# Mutating a minibinder against a HIT family protein

The target is a HIT family protein from *Castellaniella*.

Target sequence: MTTASSRPTTAGQPDCPLCDKQLENTLWESPQLRIIHVPDTPFIGYVRLVWRAHVAEMSDLSAPEQQTLMHLVFQVEALQRQLLHPDKINVASLGNQVAHVHWHVIPRWRTDPCFPDAIWAPSKQTPEHQAAWQSHTDALQPRVHALHEAIRQIPH

Starting binder, the first parent: MNDNIHLVKIRKAGGKDTILYIQNGLGMFAAGVMVKLKKISDDKFKVKIYYDIDALTPAVTVTLEKNKEYEVRLSNGTILIIKVE

A model of the two together, with the target as the first chain:
Amino acid sequence: MTTASSRPTTAGQPDCPLCDKQLENTLWESPQLRIIHVPDTPFIGYVRLVWRAHVAEMSDLSAPEQQTLMHLVFQVEALQRQLLHPDKINVASLGNQVAHVHWHVIPRWRTDPCFPDAIWAPSKQTPEHQAAWQSHTDALQPRVHALHEAIRQIPH
Amino acid sequence: MNDNIHLVKIRKAGGKDTILYIQNGLGMFAAGVMVKLKKISDDKFKVKIYYDIDALTPAVTVTLEKNKEYEVRLSNGTILIIKVE
Repeated sequence: MTTASSRPTTAGQPDCPLCDKQLENTLWESPQLRIIHVPDTPFIGYVRLVWRAHVAEMSDLSAPEQQTLMHLVFQVEALQRQLLHPDKINVASLGNQVAHVHWHVIPRWRTDPCFPDAIWAPSKQTPEHQAAWQSHTDALQPRVHALHEAIRQIPH
Repeated sequence: MNDNIHLVKIRKAGGKDTILYIQNGLGMFAAGVMVKLKKISDDKFKVKIYYDIDALTPAVTVTLEKNKEYEVRLSNGTILIIKVE
């Protein structure tokens, strides 16, 4: 029997954007977590997995809770690889600005605006490179829609 | 240059410019903030500034004229200098 968590608070925090009852762009949800897509970004296929309860660190979760969350992170990564064929997937927790457990799962291409740097690094690319990248991402939109549908269909 | 790609110069006050080429309607990280930009007319842009890549609500939304430099102040005391070309 797992002991009760010592993590603070069972309710959401009013100033935490990930505590909102209605997160925009939700593809999949359960009582424990949500999977959302990130709109309006040149990093196509970018998905976040967001724990529902306001919990600051992964180690504040029970072992079964950690396993549930990470299993879905890896399922999303596998779907991204299968459907988008990126050069790499970045999987990152971070959370310095929003101390609410969530995972970034980000398809990367050698030609994306920031490669090999993290997506929060300044872009160094020329306008010609950005235009080529726009053409690439436009062509991939049907596969991005297929990814979103595959995520919606993940069994509970 | 593609009409859907916009040049933005941004810096923190006292800092050096970061030059960005941003696709219309999309966001890029620079100067410690996420900058989303959308053209609304030939010479005007709606710019949304977020404190980080995770933010869901902009810290500031402003309408900027092309080729004019603006000072934008954030609630955390950060002052940004931004110009859309």

The structures and the effects of mutations described here were all worked out by computer, from modelled interfaces, and none was tested at the bench.

## 1. Q23→K and L26→K

There is reason to expect that Q23→K together with L26→K makes binding to the target much weaker. In the parent, Q23 (strand 2) packed on the target's Q134, and L26 (strand 3) lay against the target's D40, T41 and P42. The mutant could not be placed reliably on the target, so its new contacts are unknown. One plausible reason is that L26→K gave up a nonpolar side chain beside P42, although K26 might have been expected to attract D40. The parent was kept.

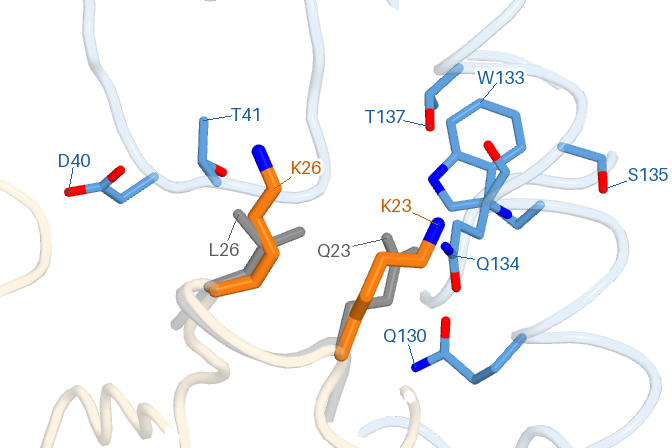
Q23→K and L26→K laid onto the parent's pose, with the old side chains in gray, the new ones in orange and target residues including D40, T41 and Q134 in blue. Dashes in these pictures mark polar contacts in a single prediction; the text goes by what most predictions agree on, which may be fewer bonds.

## 2. D54→R and L56→E

The pair D54→R and L56→E is likely a large setback. Both residues sat in a binder loop. D54 hydrogen-bonded to the target's H102 and H104 and also touched V98, while L56 rested on P17 and L18. No trustworthy pose emerged for the mutant. Charge offers a likely explanation: D54→R replaced an acid with a base beside two histidines, and L56→E put a charge against a nonpolar patch. The parent did not change.

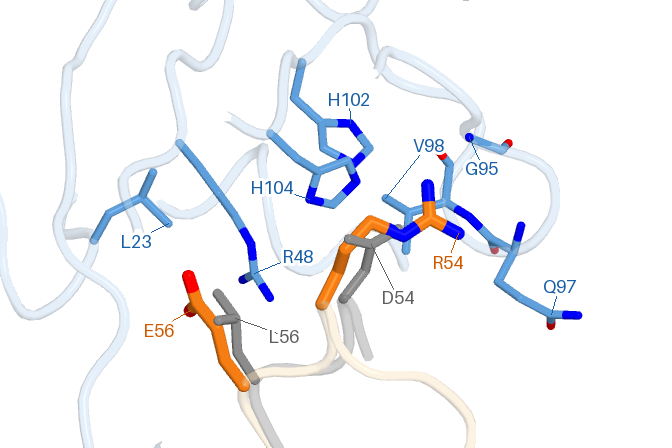
D54→R and L56→E laid onto the parent's pose, near the target's V98, H102 and H104.

## 3. Y21→R and L56→I

Change: Y21→R and L56→I. Effect on the binder's predicted hold on the target: much looser. Y21, in strand 2, packed on the target's P127, and its backbone hydrogen-bonded to Q130. L56 again covered P17 and L18. The model gave no dependable position for either replacement. A long, charged arginine may have suited the neighborhood of P127 poorly, whereas L56→I was a mild change between nonpolar side chains. The two effects cannot be separated, and the parent stood.

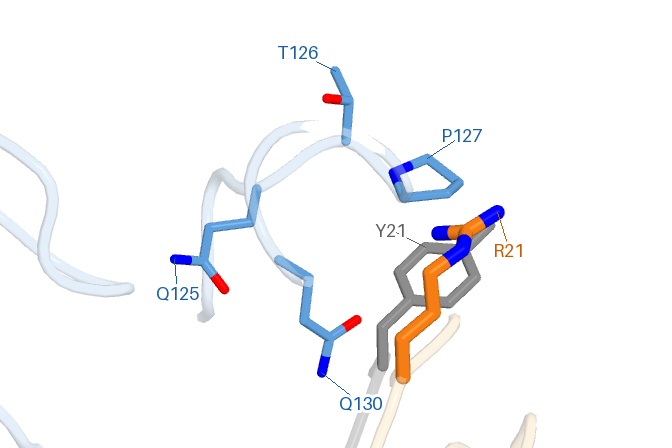
Y21→R, with the target's T126, P127 and Q130.

## 4. Y21→W and F29→H

Given Y21→W and F29→H, the variant is expected to fall short of the parent in binding the target. The contacts looked healthy. W21 still packed on P127, added T126 and kept the backbone hydrogen bond to Q130. In strand 3, H29 stayed against the target's W120, just as F29 had. The loss may reflect histidine's greater polarity beside W120, but the contact list alone does not explain it. The next mutant was built on the same parent.

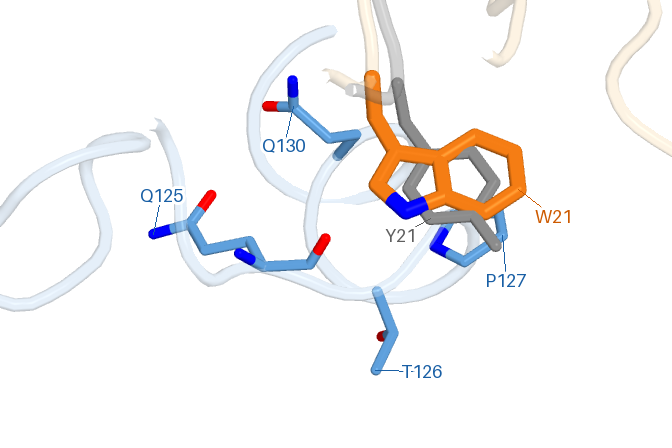
Y21→W, with the target's T126, P127 and Q130.

## 5. I19→Q and Q23→H

With I19→Q and Q23→H introduced, the predicted affinity of the binder for the target fell. Both positions lie in strand 2. Residue 19 had only a glancing contact with the target's S123, before and after. H23 packed on Q134 as Q23 had. Elsewhere, the binder's I5 picked up P127, but N4 lost its hydrogen bond to Q134. That lost bond may have contributed, though neither mutation can be blamed individually. The parent remained in place.

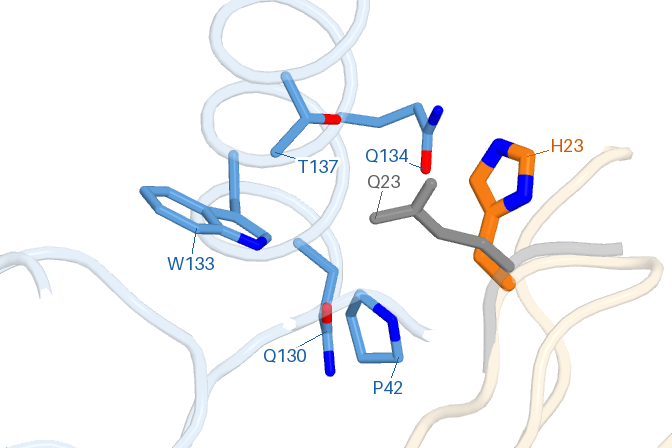
Q23→H, with the target's Q130, W133 and Q134.

## 6. F29→E and L56→F

There is reason to expect that F29→E with L56→F makes binding to the target much weaker. F29 had packed on W120, and L56 on P17 and L18. The mutant's placement was too uncertain to read new contacts from. F29→E is the harsher change on paper, since it swapped a nonpolar ring for a negative charge next to a tryptophan. L56→F kept a nonpolar side chain, but its own effect was not isolated. The parent carried on unchanged.

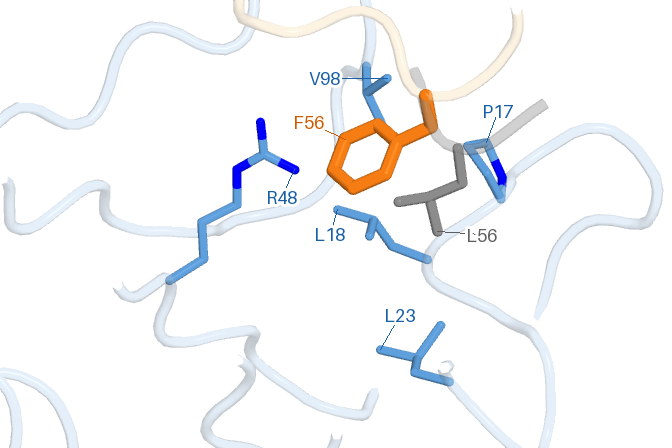
L56→F, with the target's P17, L18, R48 and V98.

## 7. I5→S and D54→N

The combination of I5→S and D54→N is likely a large setback. I5, in strand 1, packed on the target's Q130. D54 held hydrogen bonds to H102 and H104. Modelling did not settle on a pose, so the fate of these contacts is unknown. I5→S removed nonpolar bulk, and D54→N removed a negative charge while keeping a similar size; either could plausibly have cost binding. The parent was retained.

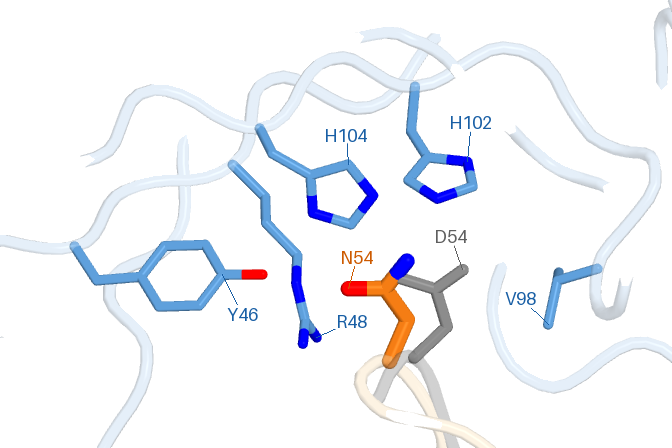
D54→N laid onto the parent's pose, near the target's R48, H102 and H104.

## 8. Y21→F and D52→E

Change: Y21→F and D52→E. Effect on the binder's predicted hold on the target: looser. Y21 had packed on P127 and used its backbone to bond with Q130, while D52, in a loop, had packed on Q97. No replacement contacts could be read with confidence. Both swaps were conservative: the first removed a hydroxyl, and the second lengthened an acid without changing its charge. The parent's contacts give no clear reason for the loss. Neither mutation was carried forward.

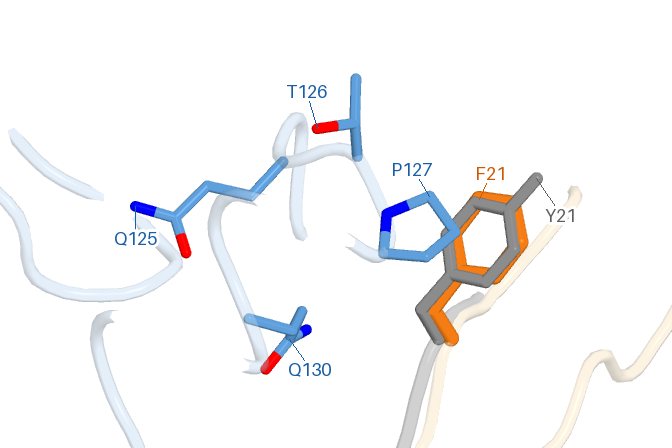
Y21→F, with the target's T126, P127 and Q130.

## 9. L26→M and I53→F

Given L26→M and I53→F, the variant is expected to surpass the parent in binding the target. M26 still packed on D40 and T41, though its contact with P42 dropped out. In its loop, F53 kept the backbone hydrogen bond to R48 and the packing on I119 and W120, and it also reached L94 and H104. The binder's D54 now packed on H104 too. The larger aromatic side chain at 53 probably filled more of the surface, but L26→M was not tested apart from it. Both mutations entered the new parent.

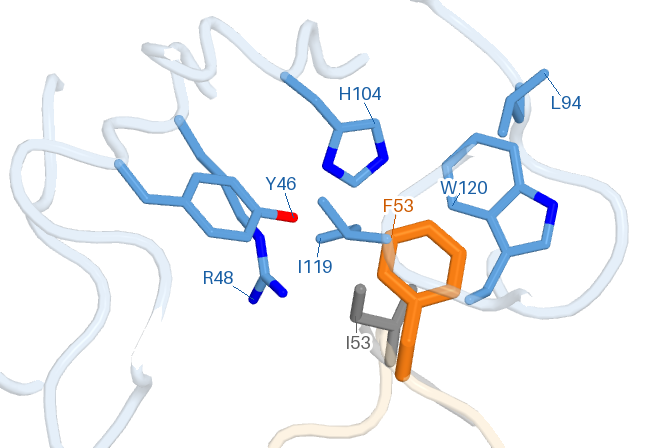
I53→F, with the target's L94, H104, I119 and W120.

## 10. Y21→A and L56→F

With Y21→A and L56→F introduced, the predicted affinity of the binder for the target held steady. A21 lost the ring and its contact with T126, yet still touched P127 and Q130 and kept the backbone hydrogen bond. F56 packed on P17 and L18 and extended to R48 and V98. The binder's L7 also gained P127. Perhaps the larger side chain at 56 offset the smaller one at 21, but the pair cannot show this. With no gain, the parent stayed.

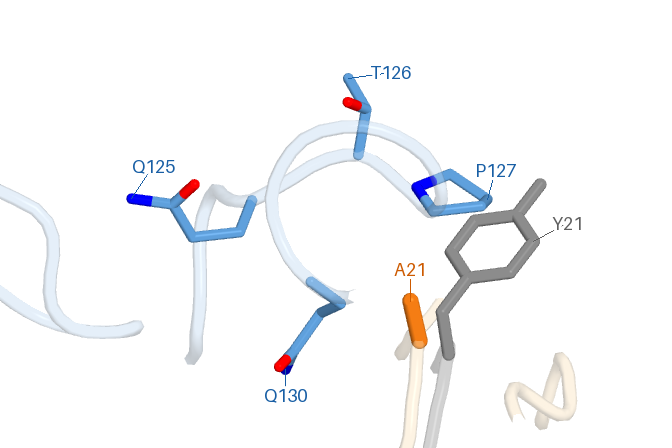
Y21→A, with the target's T126, P127 and Q130.

## 11. G27→Y and T63→I

There is reason to expect that G27→Y with T63→I makes binding to the target stronger. G27, in strand 3, had offered only a backbone-to-backbone hydrogen bond with D40. Y27 instead packed on D40, T41, P42 and F43 and hydrogen-bonded to T41. The binder's M28 also gained F43, and K36 formed a salt bridge with D40. Residue 63, in strand 6, had no steady contact with the target either way. The new aromatic side chain is the likelier source of the gain, though not a proven one. Both mutations joined the parent.

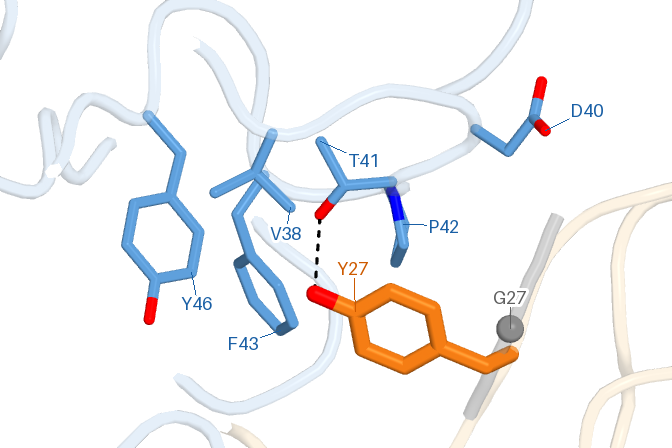
G27→Y, with the target's D40, T41, P42 and F43.

## 12. Q23→F and D52→Y

Q23→F plus D52→Y is likely a large setback. Each new ring gained a neighbor: F23 packed on Q130 and Q134, and Y52 on Q97 and V98. Meanwhile N4 lost both its hydrogen bond to Q134 and its packing there, and M28 let go of F43. A nonpolar ring among glutamines may have been a poor exchange for Q23's polar side chain. The parent held its place.

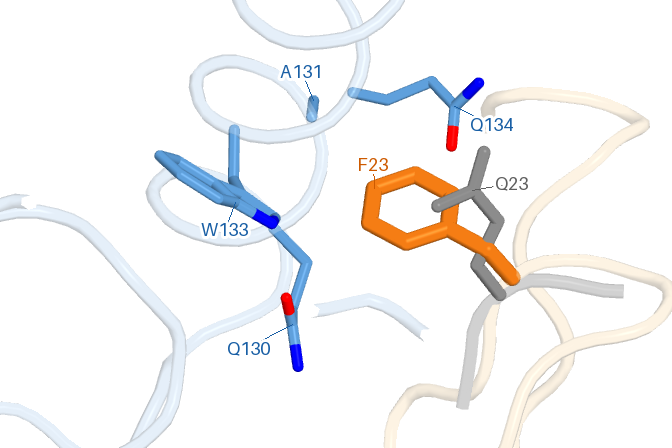
Q23→F, with the target's Q130, W133 and Q134.

## 13. M26→S and F29→Y

Change: M26→S and F29→Y. Effect on the binder's predicted hold on the target: much looser. M26 had covered D40, T41 and P42, and F29 had packed on W120. The mutant yielded no pose firm enough to compare. M26→S stripped away most of a nonpolar side chain, which may have left P42 poorly covered. F29→Y kept the ring but added a polar hydroxyl. Their shares in the loss remain unknown, and the parent was not replaced.

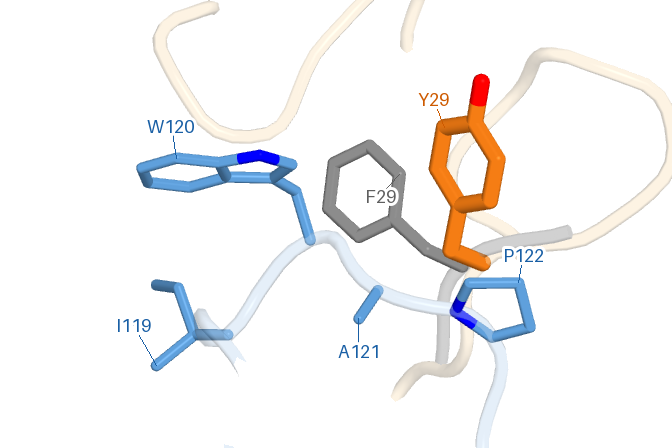
F29→Y, with the target's I119, W120 and A121.

## 14. Y27→S and F53→I

Given Y27→S and F53→I, the variant is expected to fall short of the parent in binding the target. S27 hydrogen-bonded to D40 through both its backbone and its side chain, but the packing on T41, P42 and F43 disappeared. I53 kept its backbone bond to R48 and its contacts with H104 and W120, but lost L94. The binder's I5 also lost A131, and D54 stopped packing on H104. Less aromatic surface is a reasonable explanation. The parent kept Y27 and F53.

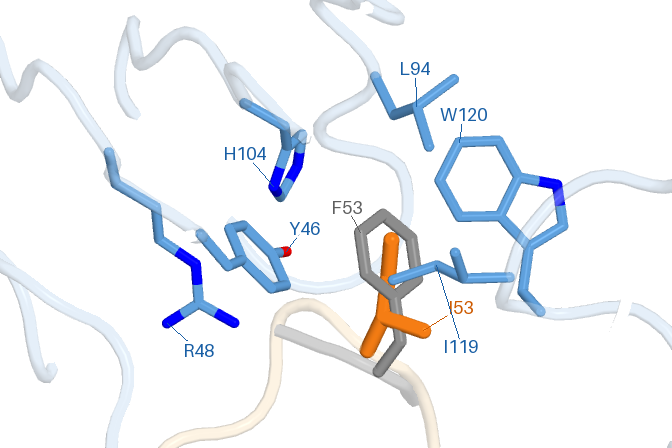
F53→I, with the target's R48, L94, H104 and W120.

## 15. L7→E and M28→L

With L7→E and M28→L introduced, the predicted affinity of the binder for the target rose. Residue 7, in strand 1, had no steady contact with the target before or after. In strand 3, L28 kept P113 and S123 but gave up M28's contacts with P42 and F43. The gain therefore came despite a shorter contact list, which does not explain it. Both mutations were carried into the parent.

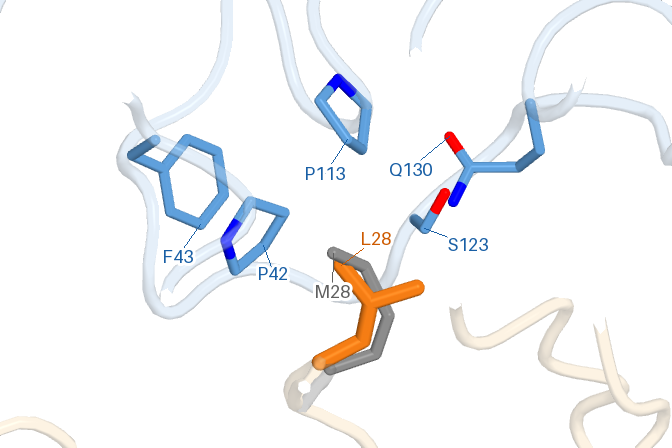
M28→L, with the target's P42, F43, P113 and S123.

## 16. Q23→K and G25→Y

There is reason to expect that Q23→K with G25→Y makes binding to the target much weaker. K23 looked well placed: it packed on and hydrogen-bonded to Q134, and formed a salt bridge with D138. Y25, in strand 3, made only the marginal contact with D40 that G25 had made. However, N4 lost its contacts with Q134, and Y21 lost its backbone hydrogen bond to Q130. The new salt bridge apparently did not repay those losses. The parent was left alone.

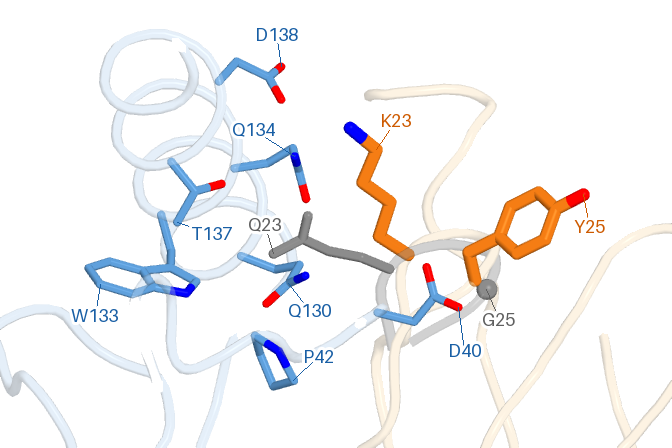
Q23→K and G25→Y, with the target's D40, Q134 and D138.

## 17. F29→L and K36→I

The double change F29→L and K36→I is likely a large setback. L29 packed on A121 instead of W120. In strand 4, I36 still touched D40 but could no longer form K36's salt bridge with it. N4 also lost its hold on Q134, and Y21 its contact with T126. Losing an aromatic ring at 29 and a positive charge at 36 could each have hurt. Neither mutation was kept.

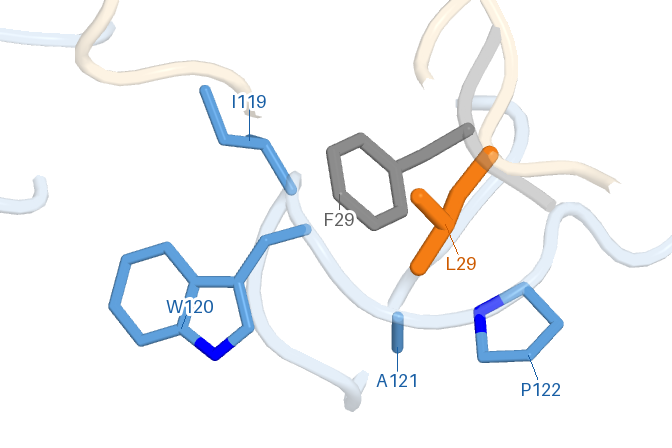
F29→L, with the target's I119, W120 and A121.

## The final design

The best design was the parent left by the L7→E and M28→L mutant. It differs from the start by L7→E, L26→M, G27→Y, M28→L, I53→F and T63→I, and it is predicted to bind far better than the start.

Final binder: MNDNIHEVKIRKAGGKDTILYIQNGMYLFAAGVMVKLKKISDDKFKVKIYYDFDALTPAVTVILEKNKEYEVRLSNGTILIIKVE

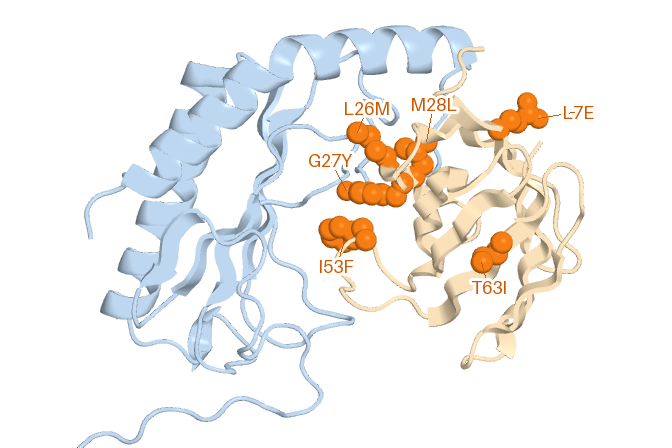
The whole final complex, with the target in pale blue, the binder in pale orange and the side chains that differ from the start as orange spheres.

## What this target wants from a binder

The predictions favor an aromatic and nonpolar strand 3. Tyrosine at 27 suits D40, T41, P42 and F43, and methionine at 26 covers much of the same patch; lysine and serine at 26 both appeared in much weaker mutants. Phenylalanine at 29 belongs against W120: histidine, glutamate, tyrosine and leucine all came with losses, though always alongside another mutation. Leucine at 28 is favored for reasons the contacts leave open.

In the loops, phenylalanine at 53 is the better choice beside L94, H104, I119 and W120. Aspartate at 54 fits H102 and H104, and neither arginine nor asparagine replaced it successfully. Position 56 wants a nonpolar side chain against P17 and L18. Leucine is the safe choice, with phenylalanine tolerated in one pair.

At the other edge, glutamine at 23 is best left alone, and N4's contacts with Q134 are worth protecting. Position 21 is more forgiving, since even alanine held steady in one pair while keeping the backbone bond to Q130. Lysine at 36 is favored for its salt bridge with D40.

The things to avoid are charge against nonpolar patches, loss of the acid facing the histidines, and trust in a new contact without checking what was lost elsewhere. Because every mutant carried two mutations, these lessons remain predictions about positions, not proof of what any single mutation does.